# Tuning an antibody against a RelE/ParE family protein

The target, a RelE/ParE family plasmid stabilization system protein from Lachnospiraceae: MIYNIISTEEMEILLDECIRYLIFKLKNKGAAQHLLEGVSQIYDMLETNPYVYKISQDYFMKSFEYHEAKVTGMDYVIIYKIVDKNVYILGIFHTLENYENKIRLFWKKDIF

The starting antibody Fv: VH: EVQLVESGGGLVQPGGSLRLSCAASGYTFSLDWTHWVRQAPGKGLEWIGEIDGEGFFTNYADSVKGRFTISADTSKNTAYLQMNSLRAEDTAVYYCARTKLLFALEYWGQGTLVTVSS VL: DIQMTQSPSSLSASVGDRVTITCRASQSIRILFHWYQQKPGKAPKLLIKYAHRLLSGVPSRFSGSRSGTDFTLTISSLQPEDFATYYCQQGNILSHTFGQGTKVEIK

Computed backbone of the complex, before any changes:
Amino acid sequence: MIYNIISTEEMEILLDECIRYLIFKLKNKGAAQHLLEGVSQIYDMLETNPYVYKISQDYFMKSFEYHEAKVTGMDYVIIYKIVDKNVYILGIFHTLENYENKIRLFWKKDIF
Amino acid sequence: EVQLVESGGGLVQPGGSLRLSCAASGYTFSLDWTHWVRQAPGKGLEWIGEIDGEGFFTNYADSVKGRFTISADTSKNTAYLQMNSLRAEDTAVYYCARTKLLFALEYWGQGTLVTVSS
Amino acid sequence: DIQMTQSPSSLSASVGDRVTITCRASQSIRILFHWYQQKPGKAPKLLIKYAHRLLSGVPSRFSGSRSGTDFTLTISSLQPEDFATYYCQQGNILSHTFGQGTKVEIK
């Protein structure tokens, strides 16, 4: 079964911020390239097997069945949800930030 | 409103040099990448190089590497393309373009014509 | 590193026709794949980013899709203002490649 991957506007903004941080703050173009490759690989996996990544352990995100996909070899996580044949990519976050609280705030603002 | 204006194009002999400018207005230069893209008469688009907003990282297409240098002056909100050892095949309209999101070239200048001819 | 084959190089079509343009890329990095429209004497204009996201103000008759490394731009019902040359672009942070272009001529 092929799912439609829908990259939300918030995901696009967050990914751009991650890439800009790696390039400008860390001066590491190679890491930015690796992140883009990893995100694209997750998108490809989600097209055919969106349930391969576990539902979040956070109580709020678990109640909405949000999934967490960790980017291989990097400290980034993609948050997504599945609705029928659509996979909505909600955002990308550094694993050390309080992304659970950010997701809760986005939900309150009707971003998701 | 974001605007990009190229300047410095003209006629130059083979082996000569020319410097192009890309002046930006309507946003902060240091937050985006500037790209140079050229188009020979009747031909397609060719990416030739890029520079980050702080002027620290550059990257070039193989066709111009070693001959062209991209630089930036953030105080003037301007990027530059220094072209040396020019060849007839470098004849093209040169565009600057700016990346807003994930290297999609959303903003383009009007282009400046460079003609390399004896 | 990225190799790109765009086809066809040109086509002629009537108003109302469905038009399809394909780019085959050597890599399938969809979030770095974009489509541009260029009219004679003008700078290119970004139409579609990330293979499928239409920019604001782009008519809904334009759509983008991907199957593996094959990326497709479709115009569902060609209009007179769609006469232009279309370019695909795929890059990574280290390199950027445009397709050769597809000239769409209105019969």

The site is mostly helical. It combines hydrophobic residues (Leu15, Ile19, Ile23, Phe24, Leu36, Val39, Tyr43), acidic patches (Glu12 and Asp16; Asp44 and Glu47) and the basic Arg20 and Lys29. Antibody residues carry H: or L: for the heavy or light chain, while target residues have no prefix. Numbering is sequential along each chain.

All structures and binding effects here are computed rather than measured. Each design is built from, and compared with, the incumbent, meaning the best design so far.

## 1. H:Leu102Trp

What happens when this CDR-H3 leucine becomes tryptophan?

Result: Predicted affinity falls sharply. The leucine rests against Leu15, whereas the mutant cannot be placed reliably on the target. The large indole may not fit, but there are no dependable new contacts to confirm this.

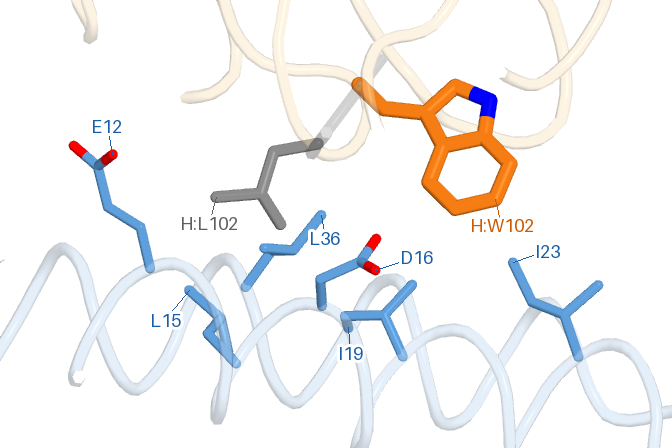
H:Leu102Trp with the old side chain gray, the new one orange and target residues, including Leu15, Asp16 and Ile19, blue. Here and below, any dashes link polar atoms that lie close in one sampled model; the text counts only contacts that most of the models share.

## 2. L:Leu32Trp

How does tryptophan fare in place of this CDR-L1 leucine?

Result: The design ranks lower. Tryptophan keeps leucine's contact with Leu36, reaches Leu15 and hydrogen-bonds to Ser40. However, L:Arg30 trades Tyr43 and its Glu47 salt bridge for packing against Ser40 and Asp44, and L:Ile31 leaves Leu36. The extra bulk seems to displace its neighbors.

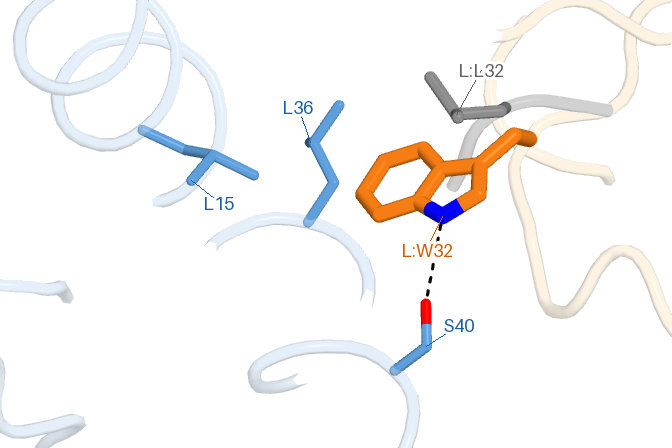
L:Leu32Trp beside Leu15, Leu36 and Ser40.

## 3. L:Ile29Val

Does shortening this CDR-L1 side chain by one carbon matter?

Result: The mutation is predicted to be harmless, but brings no gain and is not kept. Isoleucine only grazes Gln33, Leu36, Glu37 and Ser40, and valine still brushes Leu36 and Ser40, so little packing appears to be at stake.

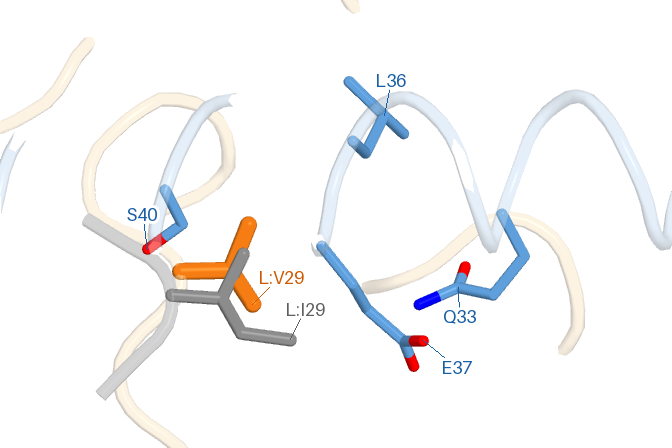
L:Ile29Val near Gln33, Leu36, Glu37 and Ser40.

## 4. H:Leu31Phe and L:His52Asn

What comes of pairing phenylalanine in CDR-H1 with asparagine in CDR-L2?

Result: Predicted affinity rises, and both mutations enter the incumbent. Where leucine hardly reaches Arg20 and Phe24, H:Phe31 packs against both, and its backbone hydrogen-bonds to Arg20. A flat ring plausibly suits these partners. L:Asn52 skims Asn4 and Ile5, much as histidine skims Ile5 and Ser7. Elsewhere, H:Phe57 shifts from Lys27 to Phe24, and L:Asn92 loosens from Gln33. Neither mutation is tested alone, so the credit belongs to the pair.

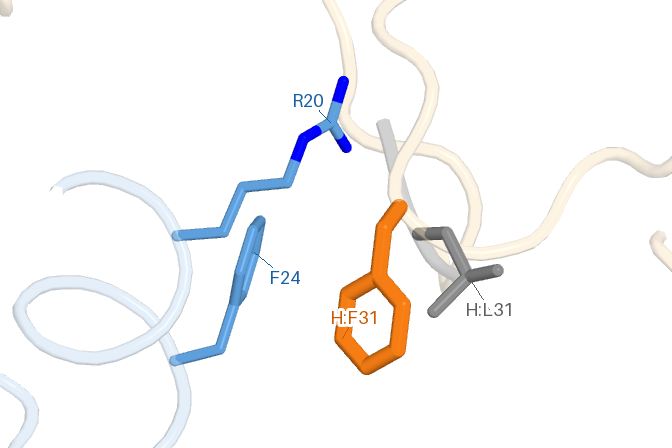
H:Leu31Phe with Arg20 and Phe24.

## 5. L:Asn92His

What does histidine do in place of this CDR-L3 asparagine?

Result: Predicted affinity is lower. Both side chains make only glancing contact with Gln33, so the contacts do not explain the drop.

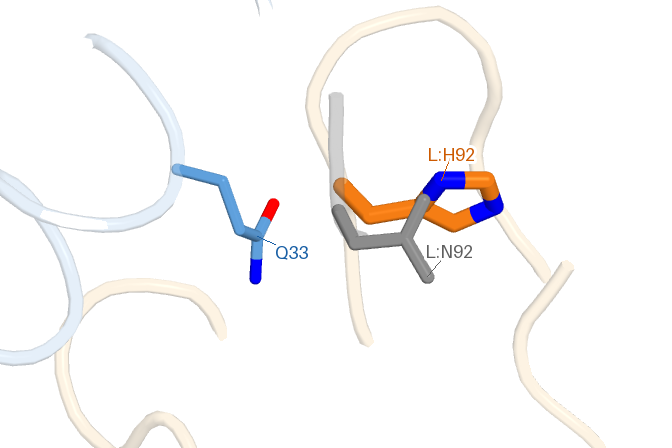
L:Asn92His next to Gln33.

## 6. L:Lys49Gln and L:Arg53Leu

What if two positive residues, one in the framework and one in CDR-L2, become neutral?

Result: The pair is predicted to be harmful. Both salt bridges to Glu12 disappear, as does the arginine's hydrogen bond to the Ser7 backbone. Glutamine still hydrogen-bonds to Glu12, and leucine lies against Glu9 and Glu12, but neutral groups probably suit this acidic patch less well. Farther away, L:Arg30 also loses Tyr43 and Glu47.

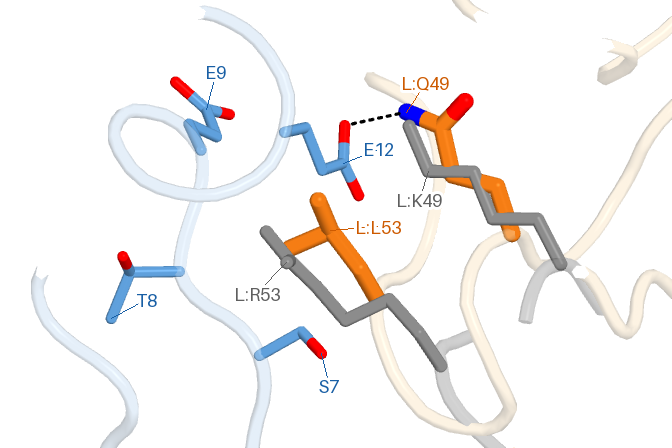
L:Lys49Gln and L:Arg53Leu with Ser7, Thr8, Glu9 and Glu12.

## 7. L:Arg30Thr

How does threonine compare with this CDR-L1 arginine?

Result: Predicted affinity is about unchanged, and the incumbent keeps arginine. Salt bridges to Asp44 and Glu47 and packing against Ser40 and Tyr43 give way to a threonine contact with Leu36. L:Arg66 loses its Glu47 bridge too. New packing of H:Leu102 against Ile19 and L:Arg53 against Glu9 may help offset these losses.

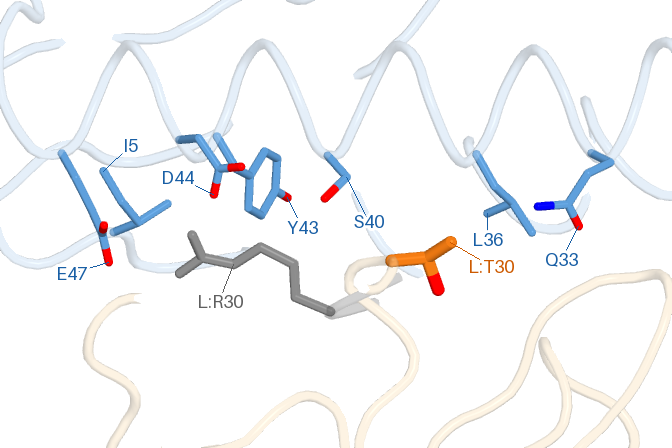
L:Arg30Thr among Leu36, Ser40, Tyr43, Asp44 and Glu47.

## 8. H:Leu101Asp and H:Leu102Gly

What follows when adjacent CDR-H3 leucines become aspartate and glycine?

Result: This design ranks far lower. The leucines together cover Glu12, Leu15 and Asp16, and no trustworthy binding arrangement emerges without them. Aspartate may be repelled by the acidic patch, while glycine removes a side chain and may loosen the loop. Their effects cannot be separated.

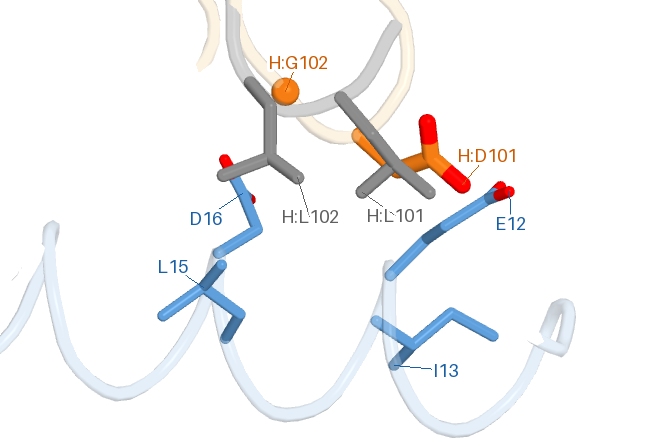
H:Leu101Asp and H:Leu102Gly laid onto the earlier design's pose, with Glu12, Ile13, Leu15 and Asp16.

## 9. H:Phe57Asp

What is the effect of exchanging a CDR-H2 aromatic ring for a negative charge?

Result: Predicted affinity is higher, and this design becomes the incumbent. Phenylalanine leans on Ile23, Phe24 and Lys29, whereas aspartate forms a salt bridge with Lys29. H:Trp33 picks up Ile23, although L:Ile31 loses Leu36. Pairing with the lysine's charge seems worth more than the ring's packing, perhaps because the tryptophan covers some of the vacated surface.

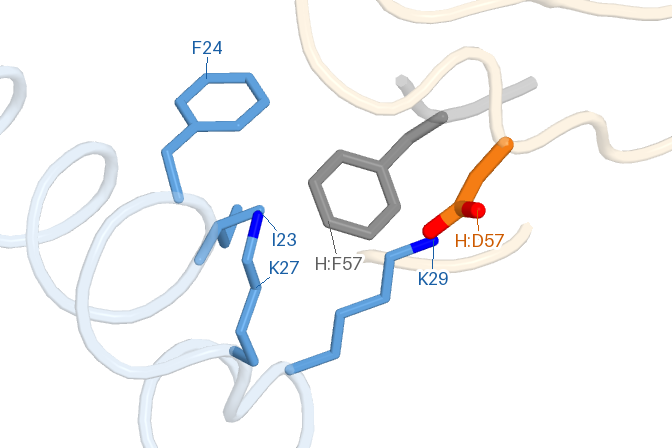
H:Phe57Asp with Ile23, Phe24, Lys27 and Lys29.

## 10. L:Ile93Ser

How does a small polar residue fare at this CDR-L3 position?

Result: Predicted affinity falls steeply. Isoleucine nestles among Ile23, Lys29, Ala32 and Gln33. Serine retains the backbone hydrogen bond to Gln33 and adds another bond to it, but gives up all that packing. The added bond apparently cannot replace the buried nonpolar surface.

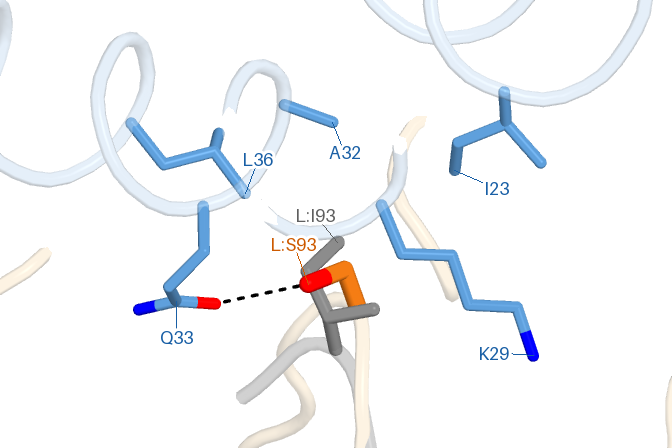
L:Ile93Ser amid Ile23, Lys29, Ala32, Gln33 and Leu36.

## 11. L:Ile31Phe

What happens when this CDR-L1 isoleucine becomes aromatic?

Result: The design ranks lower. Phenylalanine keeps Val39 and Tyr43 and adds Leu15, Leu36 and Ser40. Meanwhile, L:Arg30 loses Ser40, and L:Asn52 loses the hydrogen bond it makes to the Ile5 backbone in the incumbent. Accommodating the ring may nudge the light chain out of position.

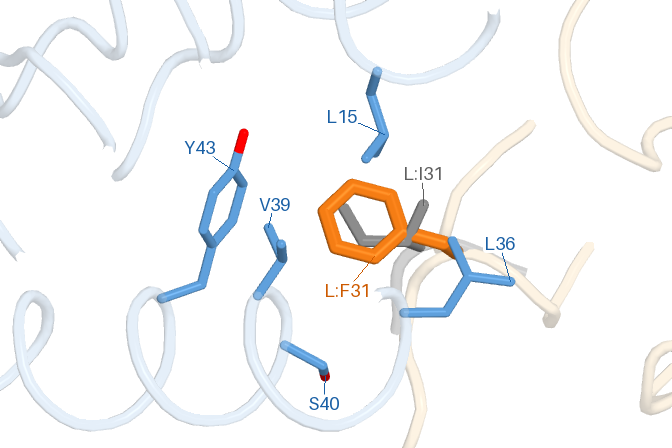
L:Ile31Phe with Leu15, Leu36, Val39, Ser40 and Tyr43.

## 12. L:Arg30Ser

What does serine do in place of the CDR-L1 arginine?

Result: The mutation is predicted to be harmful. Like threonine in design 7, serine touches Leu36 and forfeits the Asp44 and Glu47 bridges. L:Ile29 also stops packing against Leu36 and Glu37, though it and L:Arg66 gain hydrogen bonds to Ser40. Compensation may be poorer than with threonine, but the two are tested on different incumbents.

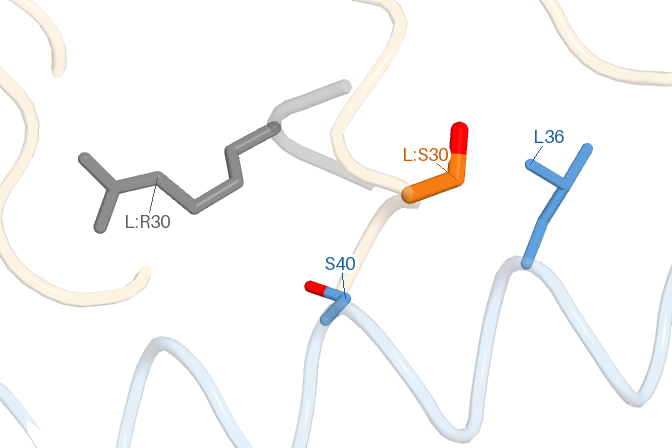
L:Arg30Ser with Leu36 and Ser40, the old binder laid onto the new pose.

## 13. H:Leu102Val

How does a shorter hydrophobic side chain perform here in CDR-H3?

Result: Predicted affinity falls. Leucine contacts Glu12, Leu15 and Asp16 and makes a backbone hydrogen bond to Asp16, while valine packs only against Ile19. L:Arg53 also loses its bond to Ser7. Valine branches closer to the backbone and probably cannot fill the same space.

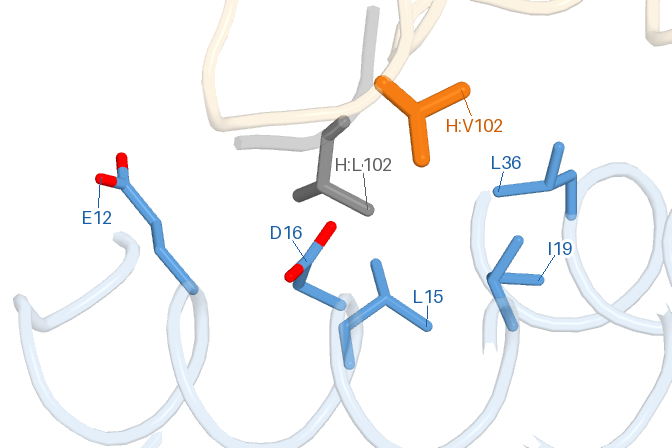
H:Leu102Val near Glu12, Leu15, Asp16 and Ile19.

## 14. H:Leu102Trp

What does the mutation from design 1 do in the present incumbent?

Result: Predicted affinity is again far lower. This time tryptophan settles against Leu15, Ile19 and Leu36, abandoning leucine's contacts with Glu12 and Asp16, including the backbone hydrogen bond. H:Trp33 also loses Ile23. Together with valine, this suggests that leucine's shape matters more than hydrophobicity alone.

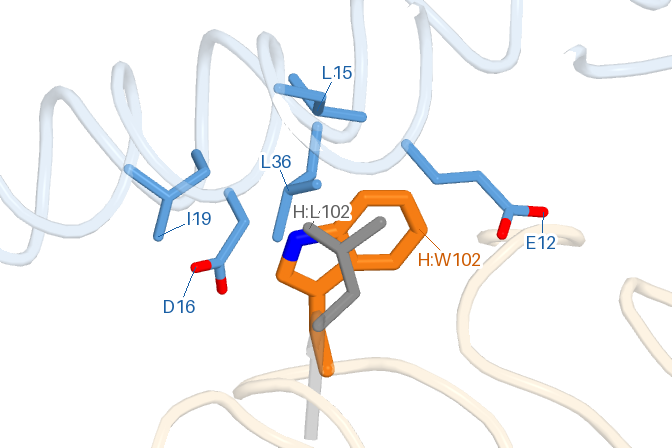
H:Leu102Trp with Glu12, Leu15, Asp16, Ile19 and Leu36.

## 15. L:Arg30Ile and L:Asn92Tyr

What comes of combining isoleucine in CDR-L1 with tyrosine in CDR-L3?

Result: The combination ranks far lower. Isoleucine keeps Tyr43 but cannot form arginine's salt bridges. Tyrosine, like asparagine, only brushes Gln33, with a faint added touch on Glu37. L:Ile29 loses its packing as well. Lost charge pairing may contribute, but neither mutation is isolated.

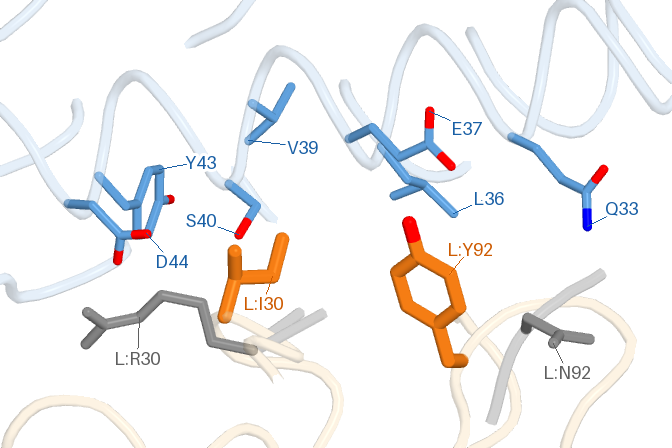
L:Arg30Ile and L:Asn92Tyr with Gln33, Glu37, Tyr43 and Asp44.

## 16. L:Arg30Val

How does valine, which is close to threonine in shape, fare here?

Result: Predicted affinity is lower. Valine merely grazes Ser40, giving up Tyr43 and both salt bridges, and L:Ile29 loses Leu36. Unlike threonine, it gains no packing against Leu36, so little seems to offset the losses.

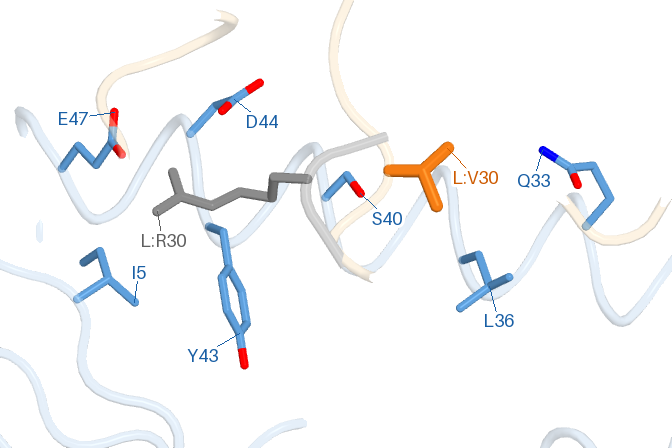
L:Arg30Val among Leu36, Ser40, Tyr43, Asp44 and Glu47.

## 17. H:Asp32Tyr and H:Glu54Gly

What if acidic residues in CDR-H1 and CDR-H2 become tyrosine and glycine?

Result: The pair is predicted to be very harmful. H:Asp32 forms a salt bridge with Arg20 and H:Glu54 lightly touches Phe24, but neither replacement engages the target consistently. H:Leu102 also loses its hold on Asp16. The missing bridge is a plausible cause, though glycine's flexibility could matter too.

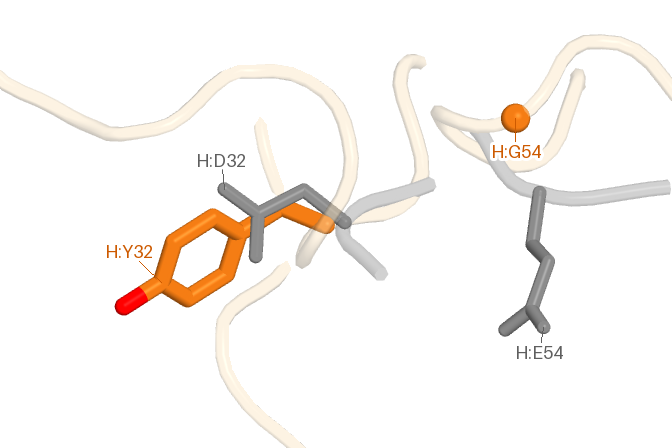
H:Asp32Tyr and H:Glu54Gly, the old binder laid onto the new pose, with no target residue near enough to draw.

## 18. H:Asp57Trp

What happens when this CDR-H2 position takes a larger ring than it began with?

Result: Predicted affinity falls sharply. Tryptophan lies against Lys27 and Lys29 but cannot make aspartate's salt bridge. The backbone hydrogen bonds from H:Phe31 to Arg20 and from H:Leu102 to Asp16 also vanish. Both aromatics rank below aspartate, suggesting that charge pairing is what counts here.

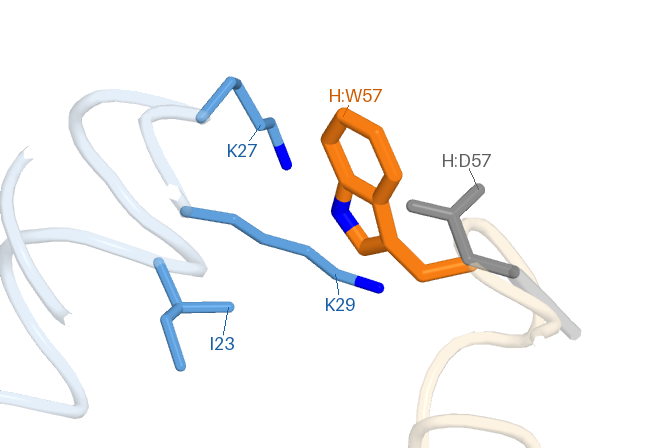
H:Asp57Trp beside Ile23, Lys27 and Lys29.

## The best design

Design 9 ranks highest, with predicted affinity far higher than that of the starting antibody. It carries H:Leu31Phe, H:Phe57Asp and L:His52Asn.

Its sequence: VH: EVQLVESGGGLVQPGGSLRLSCAASGYTFSFDWTHWVRQAPGKGLEWIGEIDGEGFDTNYADSVKGRFTISADTSKNTAYLQMNSLRAEDTAVYYCARTKLLFALEYWGQGTLVTVSS VL: DIQMTQSPSSLSASVGDRVTITCRASQSIRILFHWYQQKPGKAPKLLIKYANRLLSGVPSRFSGSRSGTDFTLTISSLQPEDFATYYCQQGNILSHTFGQGTKVEIK

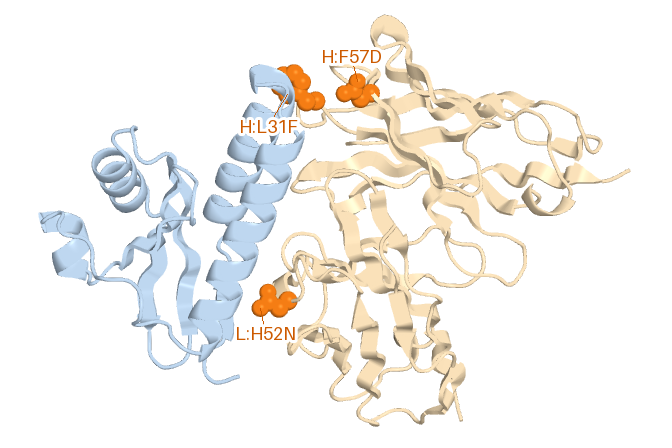
The whole final complex, with the target pale blue, the binder pale orange and side chains that differ from the start as orange spheres.

## What this target wants from a binder

The predictions favor medium-sized aliphatic side chains against the helices: H:Leu102 at Leu15 and Asp16, L:Ile93 at Ile23 and Ala32, L:Ile31 at Val39 and Tyr43, and L:Leu32 at Leu36. Aromatics sit around Phe24, where H:Trp33 is joined by H:Phe31, which is predicted to help when introduced with L:Asn52.

They also favor complementary charges: H:Asp57 for Lys29 and, judging from paired mutations, H:Asp32 for Arg20 and L:Lys49 with L:Arg53 for Glu12. L:Arg30 and L:Arg66 face Asp44 and Glu47. Of the replacements for L:Arg30, only threonine holds level, and it does so on an earlier incumbent.

The predictions argue against large rings at H:57, H:102, L:31 and L:32, against shrinking H:Leu102 or L:Ile93, and against histidine at L:92. Touching more target residues does not by itself raise predicted affinity, so a mutation is best judged also by what its neighbors lose.